A phenylalanine sits right beside the opening methionine of PndC, putting a large aromatic ring at the very start of a strand. It belongs to the site we are looking at, a mix of strands, helices and loops on this post-segregation killing protein from Enterobacteriaceae. All the structures and binding effects here are model predictions, so please don't take them as experimental findings.

Here is the target: MFRTVYCHLHGEPTWNGRILHTHYATGQLAEALVEHGDIRCLGPRCDKPAGHTLQNPVDGVTAYYGRDSGFRMDSEAREYRSFREAIATESTEEVRFHYVFIDGYWKVMYRTPEGWKMKALALALRRCPK

And here is our starting minibinder, 69 residues long: QDYYEEFGHEPGEPAAAKIPLRKSKIGFSTPAMKKLNRTIENEFISLEEFEELYKEVIEEEERLEKELN

Backbone model:
Amino acid sequence: MFRTVYCHLHGEPTWNGRILHTHYATGQLAEALVEHGDIRCLGPRCDKPAGHTLQNPVDGVTAYYGRDSGFRMDSEAREYRSFREAIATESTEEVRFHYVFIDGYWKVMYRTPEGWKMKALALALRRCPK
Amino acid sequence: QDYYEEFGHEPGEPAAAKIPLRKSKIGFSTPAMKKLNRTIENEFISLEEFEELYKEVIEEEERLEKELN
């Protein structure tokens, strides 16, 4: 079973990829990240400090559409029985990357002219500009 | 070597992402899972190649779950 959330901003490996690799490297941390559903902006921590909202986010804290808004938003994570179903359903036009977490490892999927390709996130990050 | 050639966009361009997470049922890394992880650590693979390796992982986990019953 896969649990999938959306992240609206900074989806590229040099930004979101680096944060996931550095700060969400265990199953416990990755599960905590997706627990609160869809994300507007990913940060190094995903707890909710005092005063943290979508309108006034605390620096370095993940901003969630549901948890951190003053509105009820239908932003829960989606669950899929298979990987193929998850990717097929979630690969909308604006989605340039999938960051897949399996068994303690992040993987990145990215679009090419030949279709989606996948590699270890750590390997992808070695090619990113600093 | 070149980020832009590989990922097909410039840094700072608007991009959204999805974060699919698989929760482990077994709690330890199995031989099929280790094979999958080793395969992707060195090069990219197609979705078809990933799905073949992942099928082996699922079949292995189902077998182990039956043994625990």

We go through a ranked series of mutants, each made from the best design so far and compared with it. Edits are always in the binder.

The first mutant changes proline 11 to phenylalanine in a loop, lysine 18 to glutamine in the strand, and asparagine 37 to lysine in the second helix. The starting design has no reliable placement on PndC, so we can't say what its residues touch. When these edits are introduced, predicted binding is weakened. The mutant can't be placed reliably either, and we keep the start.

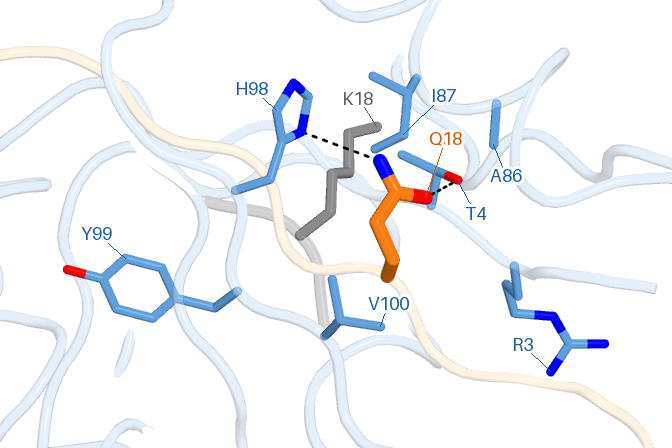
Lysine 18 (gray) to glutamine (orange), with the old binder laid onto the new pose and target residues including Thr4, Ala86 and His98 in blue. The close-ups each come from a single predicted structure, whose polar contacts are dashed; the discussion ignores those that don't recur across predictions.

Next is methionine 33 to lysine, which puts a charge on a greasy position in the second helix. Here the edit lowers predicted binding. Losing nonpolar surface may be the cost, but there is no trustworthy pose to check that against.

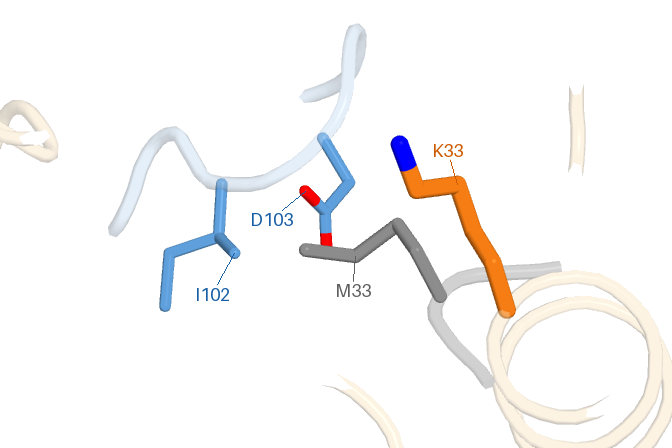
Methionine 33 to lysine, with target Ile102 and Asp103.

Now take lysine 23 to asparagine and isoleucine 45 to aspartate, both in loops, with glutamate 51 to tryptophan in the third helix. Together they weaken modelled binding to the target. Charge and bulk change at once and the pose stays uncertain, so no single edit takes the blame.

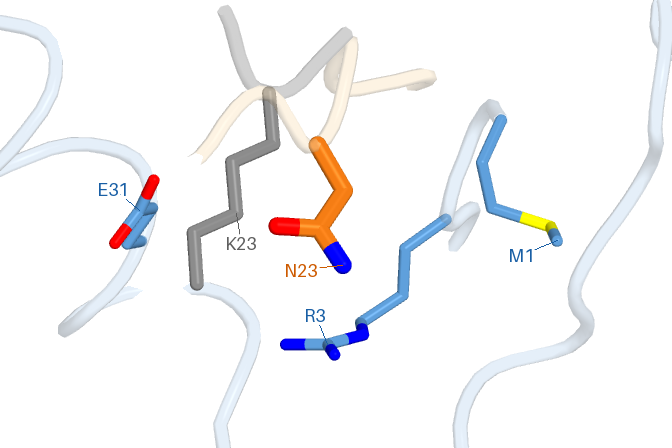
Lysine 23 to asparagine, with target Met1, Arg3 and Glu31.

Leucine 21 to glycine removes a side chain from the strand. When it goes into the starting design, computed binding is weakened. Glycine often makes a strand floppier, though we have no dependable contacts to support that reading.

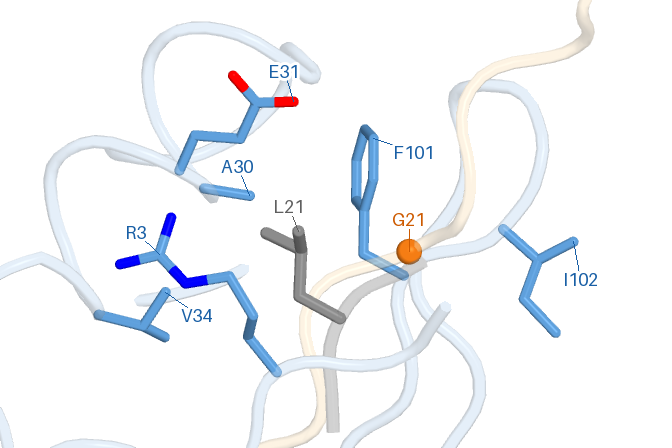
Leucine 21 to glycine, with target Ala30, Glu31, Val34 and Phe101.

In the third helix, phenylalanine 50 to glutamate trades an aromatic ring for an acid. Here the swap lowers predicted binding. The placement is still unresolved, and disturbed hydrophobic packing is only a guess.

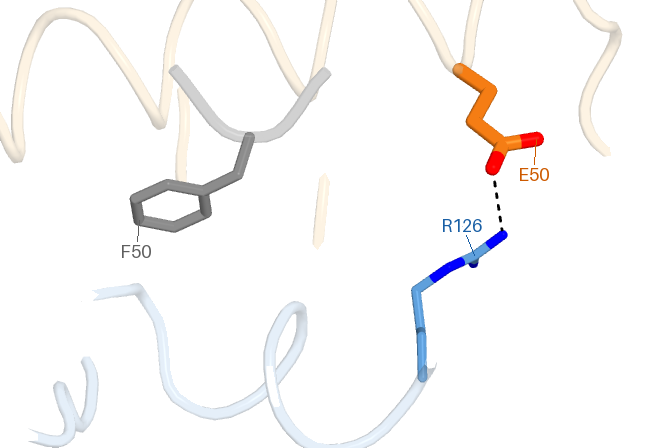
Phenylalanine 50 to glutamate, with target Arg126 and the old binder overlaid on the new pose.

The next mutant adds bulk: alanine 17 to isoleucine and leucine 21 to tyrosine in the strand, and asparagine 37 to tyrosine in the second helix. The combination weakens predicted binding, with no settled pose to tell us why.

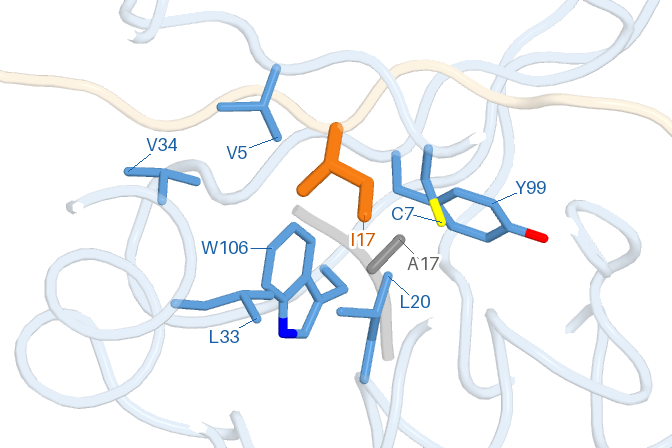
Alanine 17 to isoleucine, with target Cys7, Tyr99 and Trp106 and the old binder overlaid on the new pose.

Then come isoleucine 19 to tyrosine in the strand, serine 29 to lysine in a loop, and methionine 33 to arginine in the second helix. When this ring and these positive charges are introduced, modelled binding is weakened. Again the structure is too uncertain to explain it.

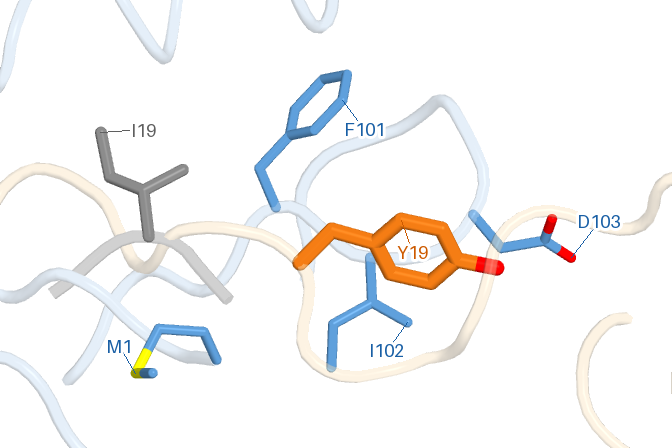
Isoleucine 19 to tyrosine, with target Met1, Phe101 and Ile102 and the old binder overlaid on the new pose.

Glutamate 51 to arginine reverses a charge on the third helix. Here the reversal lowers computed binding. An acid may suit this position, but we can't identify a partner for it in this comparison. The start is still the best design so far.

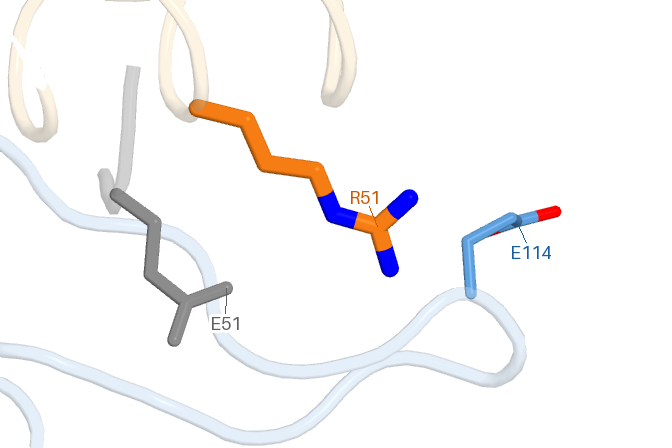
Glutamate 51 to arginine, with target Glu114 and the old binder overlaid on the new pose.

Proline 20 to isoleucine puts a branched side chain into the strand. This edit greatly strengthens predicted binding to the target, and we carry it forward. The binder now has a well-defined pose. Its Ile20 rests against target Phe2, the ring we opened with, and against Thr4, Ala86, His98 and Val100, while its backbone hydrogen-bonds to the backbone of target Tyr99 and Phe101. Why such a large effect? Proline has no amide hydrogen to donate and fits poorly within a sheet, whereas isoleucine favors an extended backbone. So the edit probably allows strand pairing and supplies hydrophobic packing at the same time.

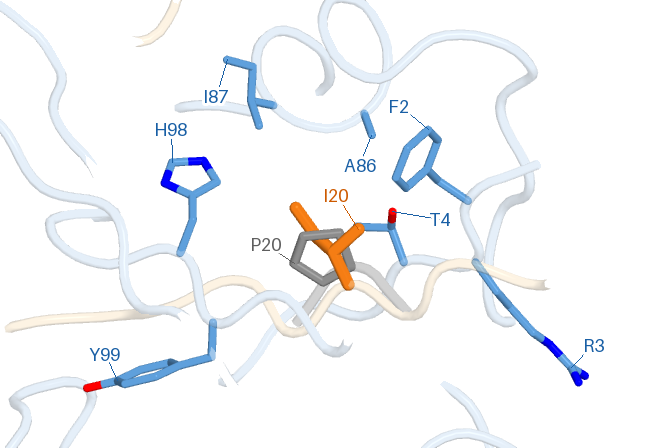
Proline 20 to isoleucine, with target Phe2, Thr4, Ala86, His98 and Tyr99.

Next door we have isoleucine 19 to glutamate. The isoleucine pairs its backbone with target Val5 and leans on target Leu20 and Trp106. When the edit enters the best design so far, predicted binding is sharply weakened. The glutamate keeps those contacts and adds a hydrogen bond to target Asn16, but binder Lys18 loses its bonds to the backbone of target Ala86, Ile87 and Thr89. The likely trouble is that pulling a charge out of water into greasy surroundings costs more than a hydrogen bond repays. Isoleucine stays.

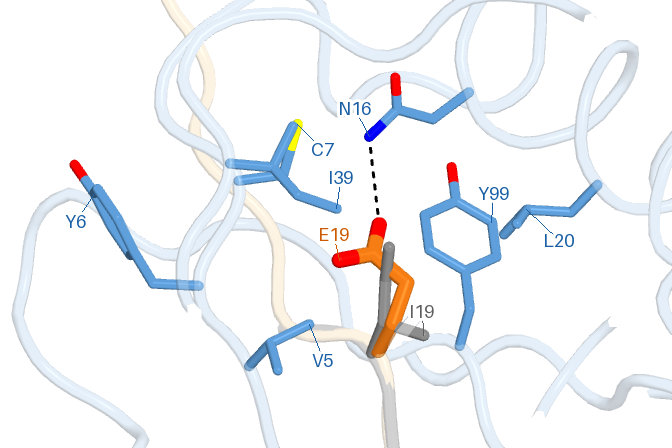
Isoleucine 19 to glutamate, with target Val5, Asn16 and Leu20.

Alanine 15 to valine sits in the loop leading into the strand. The alanine touches target Arg96 and Phe97 and makes backbone hydrogen bonds with target His10 and Gly11. Here the edit raises predicted binding, and we keep it. Valine holds those contacts and also reaches target Gly11 and Glu12, so its extra methyl groups plausibly make a snugger fit in this setting.

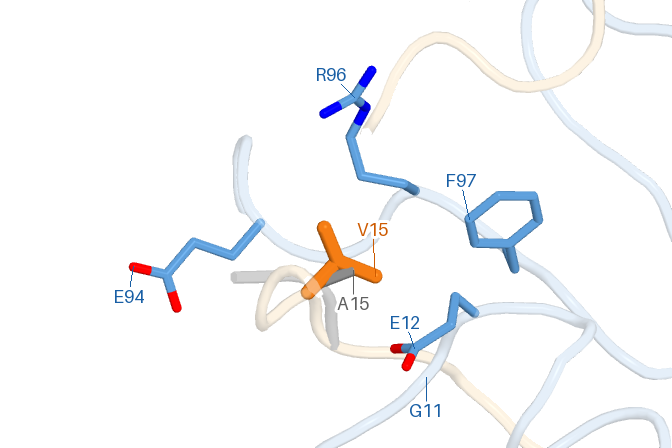
Alanine 15 to valine, with target Gly11, Glu12, Arg96 and Phe97.

Over in the first helix is phenylalanine 7 to alanine. The ring lies among target Pro13, Phe97, Tyr110, Ala124 and Arg127. This edit greatly weakens modelled binding, so we leave it behind. Alanine makes no lasting contact with the target. Binder Tyr3 also comes away from target Thr14 and Pro129, and binder Glu6 loses its salt bridge to target Lys119. Binder Tyr4 picks up target Pro13, but it seems to take the phenylalanine to seat this helix.

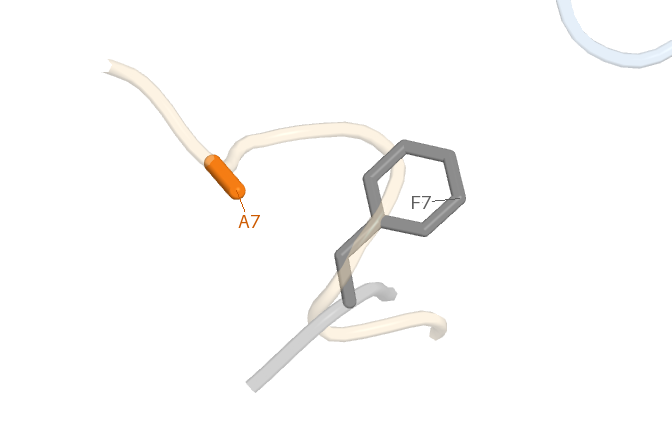
Phenylalanine 7 to alanine, with the old binder overlaid on the new pose and no target residue near enough to draw.

Now we combine glycine 12 to tyrosine, lysine 18 to leucine, and isoleucine 20 to threonine. The loop glycine has no steady partner, and binder Ile20 sits as we saw. Binder Lys18 lies along target Thr4, Val95 and His98, bonding to the backbone of Ala86, Ile87 and Thr89. When these edits are introduced, computed binding is weakened, and none is kept. The tyrosine finds no partner either. Leucine gains target Tyr6 and Glu90 but lacks lysine's side-chain bonds. Threonine hydrogen-bonds to target Thr4 and His98 while losing Ala86 and Val100. Both strand positions keep their backbone pairing, which points to the side chains, though we can't say which.

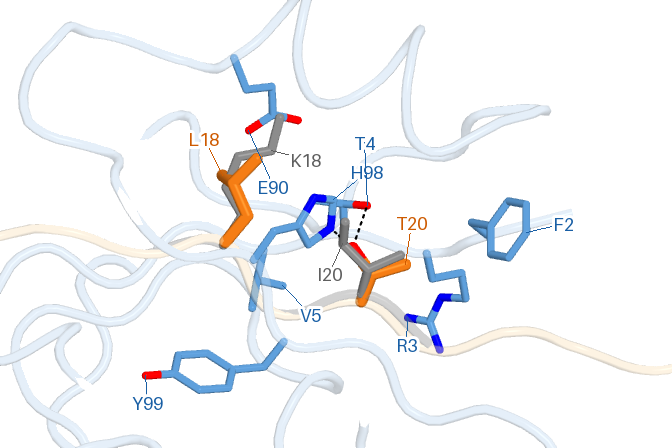
Lysine 18 to leucine and isoleucine 20 to threonine, with target Phe2, Thr4, Glu90 and His98.

Our next mutant has histidine 9 to valine in a loop, isoleucine 40 to leucine in the second helix, and tyrosine 54 to leucine in the third. On the target, the histidine touches Glu12 and Phe97, the isoleucine Lys107, Lys119 and Ala120, and the tyrosine Phe2. Here the edits raise predicted binding, and all three go forward. Binder Val9 keeps only target Phe97, Leu40 adds target Met118, and Leu54 adds target Phe83. Binder Tyr3 gains hydrogen bonds to target Glu12 and Thr14, while a few contacts go, including binder Arg22 with target Ile102. Better hydrophobic fit is a reasonable explanation, but the credit belongs to the set.

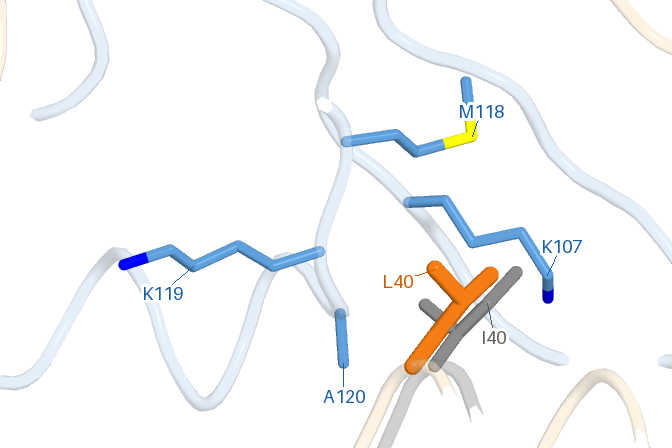
Isoleucine 40 to leucine, with target Lys107, Met118, Lys119 and Ala120.

Back on the strand, consider alanine 16 to tyrosine. The alanine nestles against target Tyr6, His8, Glu94 and Val95, with backbone hydrogen bonds to Glu94 and Arg96. The edit weakens predicted binding to the target and is dropped. Tyrosine loses the Val95 contact and the backbone bond to Glu94, although binder Glu13 gains a salt bridge to target Arg96. The ring is probably too bulky for the strand to lie close.

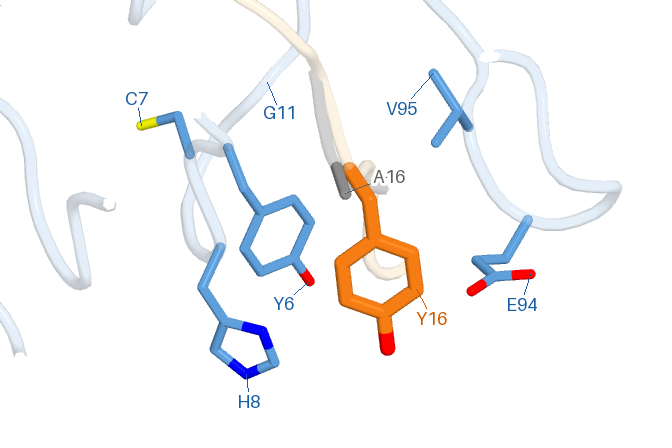
Alanine 16 to tyrosine, with target Tyr6, His8, Glu94 and Val95.

Isoleucine 45 to valine shortens a loop residue whose backbone pairs with target Met118. When it is introduced, modelled binding is left essentially unchanged, and we stay with isoleucine. The pairing survives, and binder Phe50 picks up target Ile102. A contact made through the backbone presumably cares little about one methyl group.

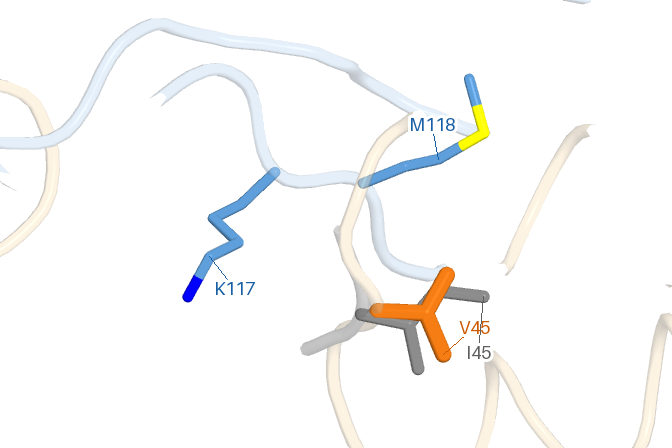
Isoleucine 45 to valine, with target Lys117 and Met118.

Now take valine 15 to alanine, lysine 18 to arginine, and phenylalanine 44 to alanine. The valine and lysine sit much as before, with the lysine also bonding to target Ser91. The phenylalanine, in a loop, covers target Tyr110, Thr112 and Lys117 through Lys119. Here the edits keep predicted binding steady, so the best design so far stands. Binder Ala15 packs less widely, Arg18 loses lysine's side-chain hydrogen bonds, and Ala44 touches only target Lys119. New contacts, such as binder Tyr3 with target Pro13 and binder Leu47 with target Arg84, may compensate. Still, valine alone was favored over alanine earlier, and the contacts don't fully explain the tie.

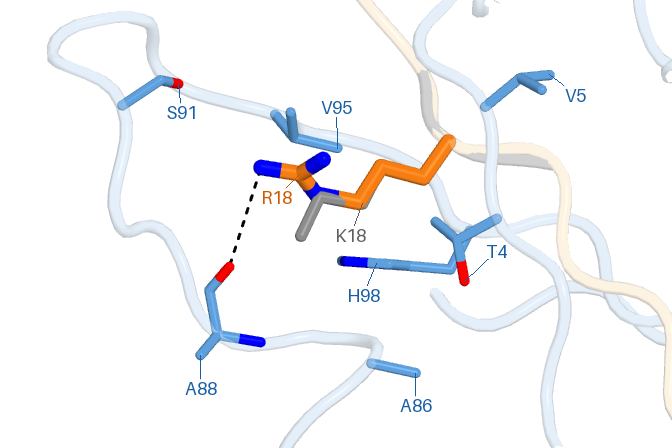
Lysine 18 to arginine, with target Thr4, Ala86, Ser91, Val95 and His98.

The best design overall carries proline 20 to isoleucine, alanine 15 to valine, histidine 9 to valine, isoleucine 40 to leucine, and tyrosine 54 to leucine. Its interface is confidently modelled, and its predicted binding is far better than the start's.

Here is its sequence: QDYYEEFGVEPGEPVAAKIILRKSKIGFSTPAMKKLNRTLENEFISLEEFEELLKEVIEEEERLEKELN

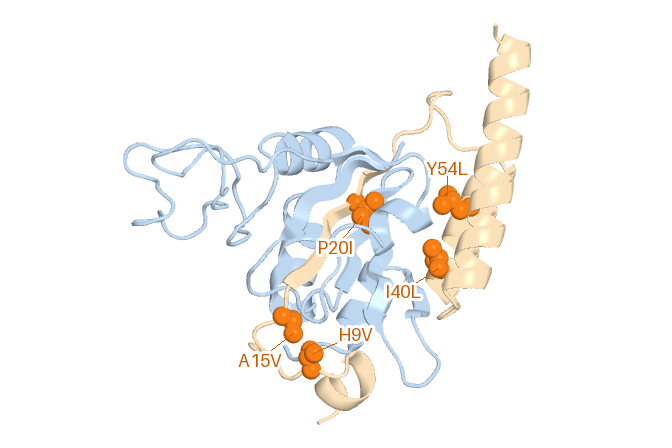
The whole final complex, with the target pale blue, the binder pale orange, and side chains that differ from the start as orange spheres.

So what does PndC want from a binder? Above all, the predictions favor a strand, binder positions 16 to 22, that pairs with the target's backbone around Val5 on one side and Tyr99 on the other. They favor branched hydrophobic side chains at binder position 20, against target Phe2 and Val100, and at 19, against target Leu20 and Trp106. Position 16 does better small. At 18, lysine reaches the target's backbone, and arginine is tolerated in one combination.

Beyond the strand, they favor an aromatic anchor at binder position 7, beside target Phe97 and Tyr110, and valine at 15, though that advantage may depend on context. Valine at 9 and leucines at 40 and 54 are favored as a group, and 45 takes isoleucine or valine. With less structural evidence, they also favor keeping binder Leu21, Met33, Phe50 and Glu51, which in the final model meet target Phe101, Ile102, Phe83 and Arg84 respectively. And they steer us away from proline at binder position 20, an acid at 19, a bulky ring at 16, and stripping the ring from 7.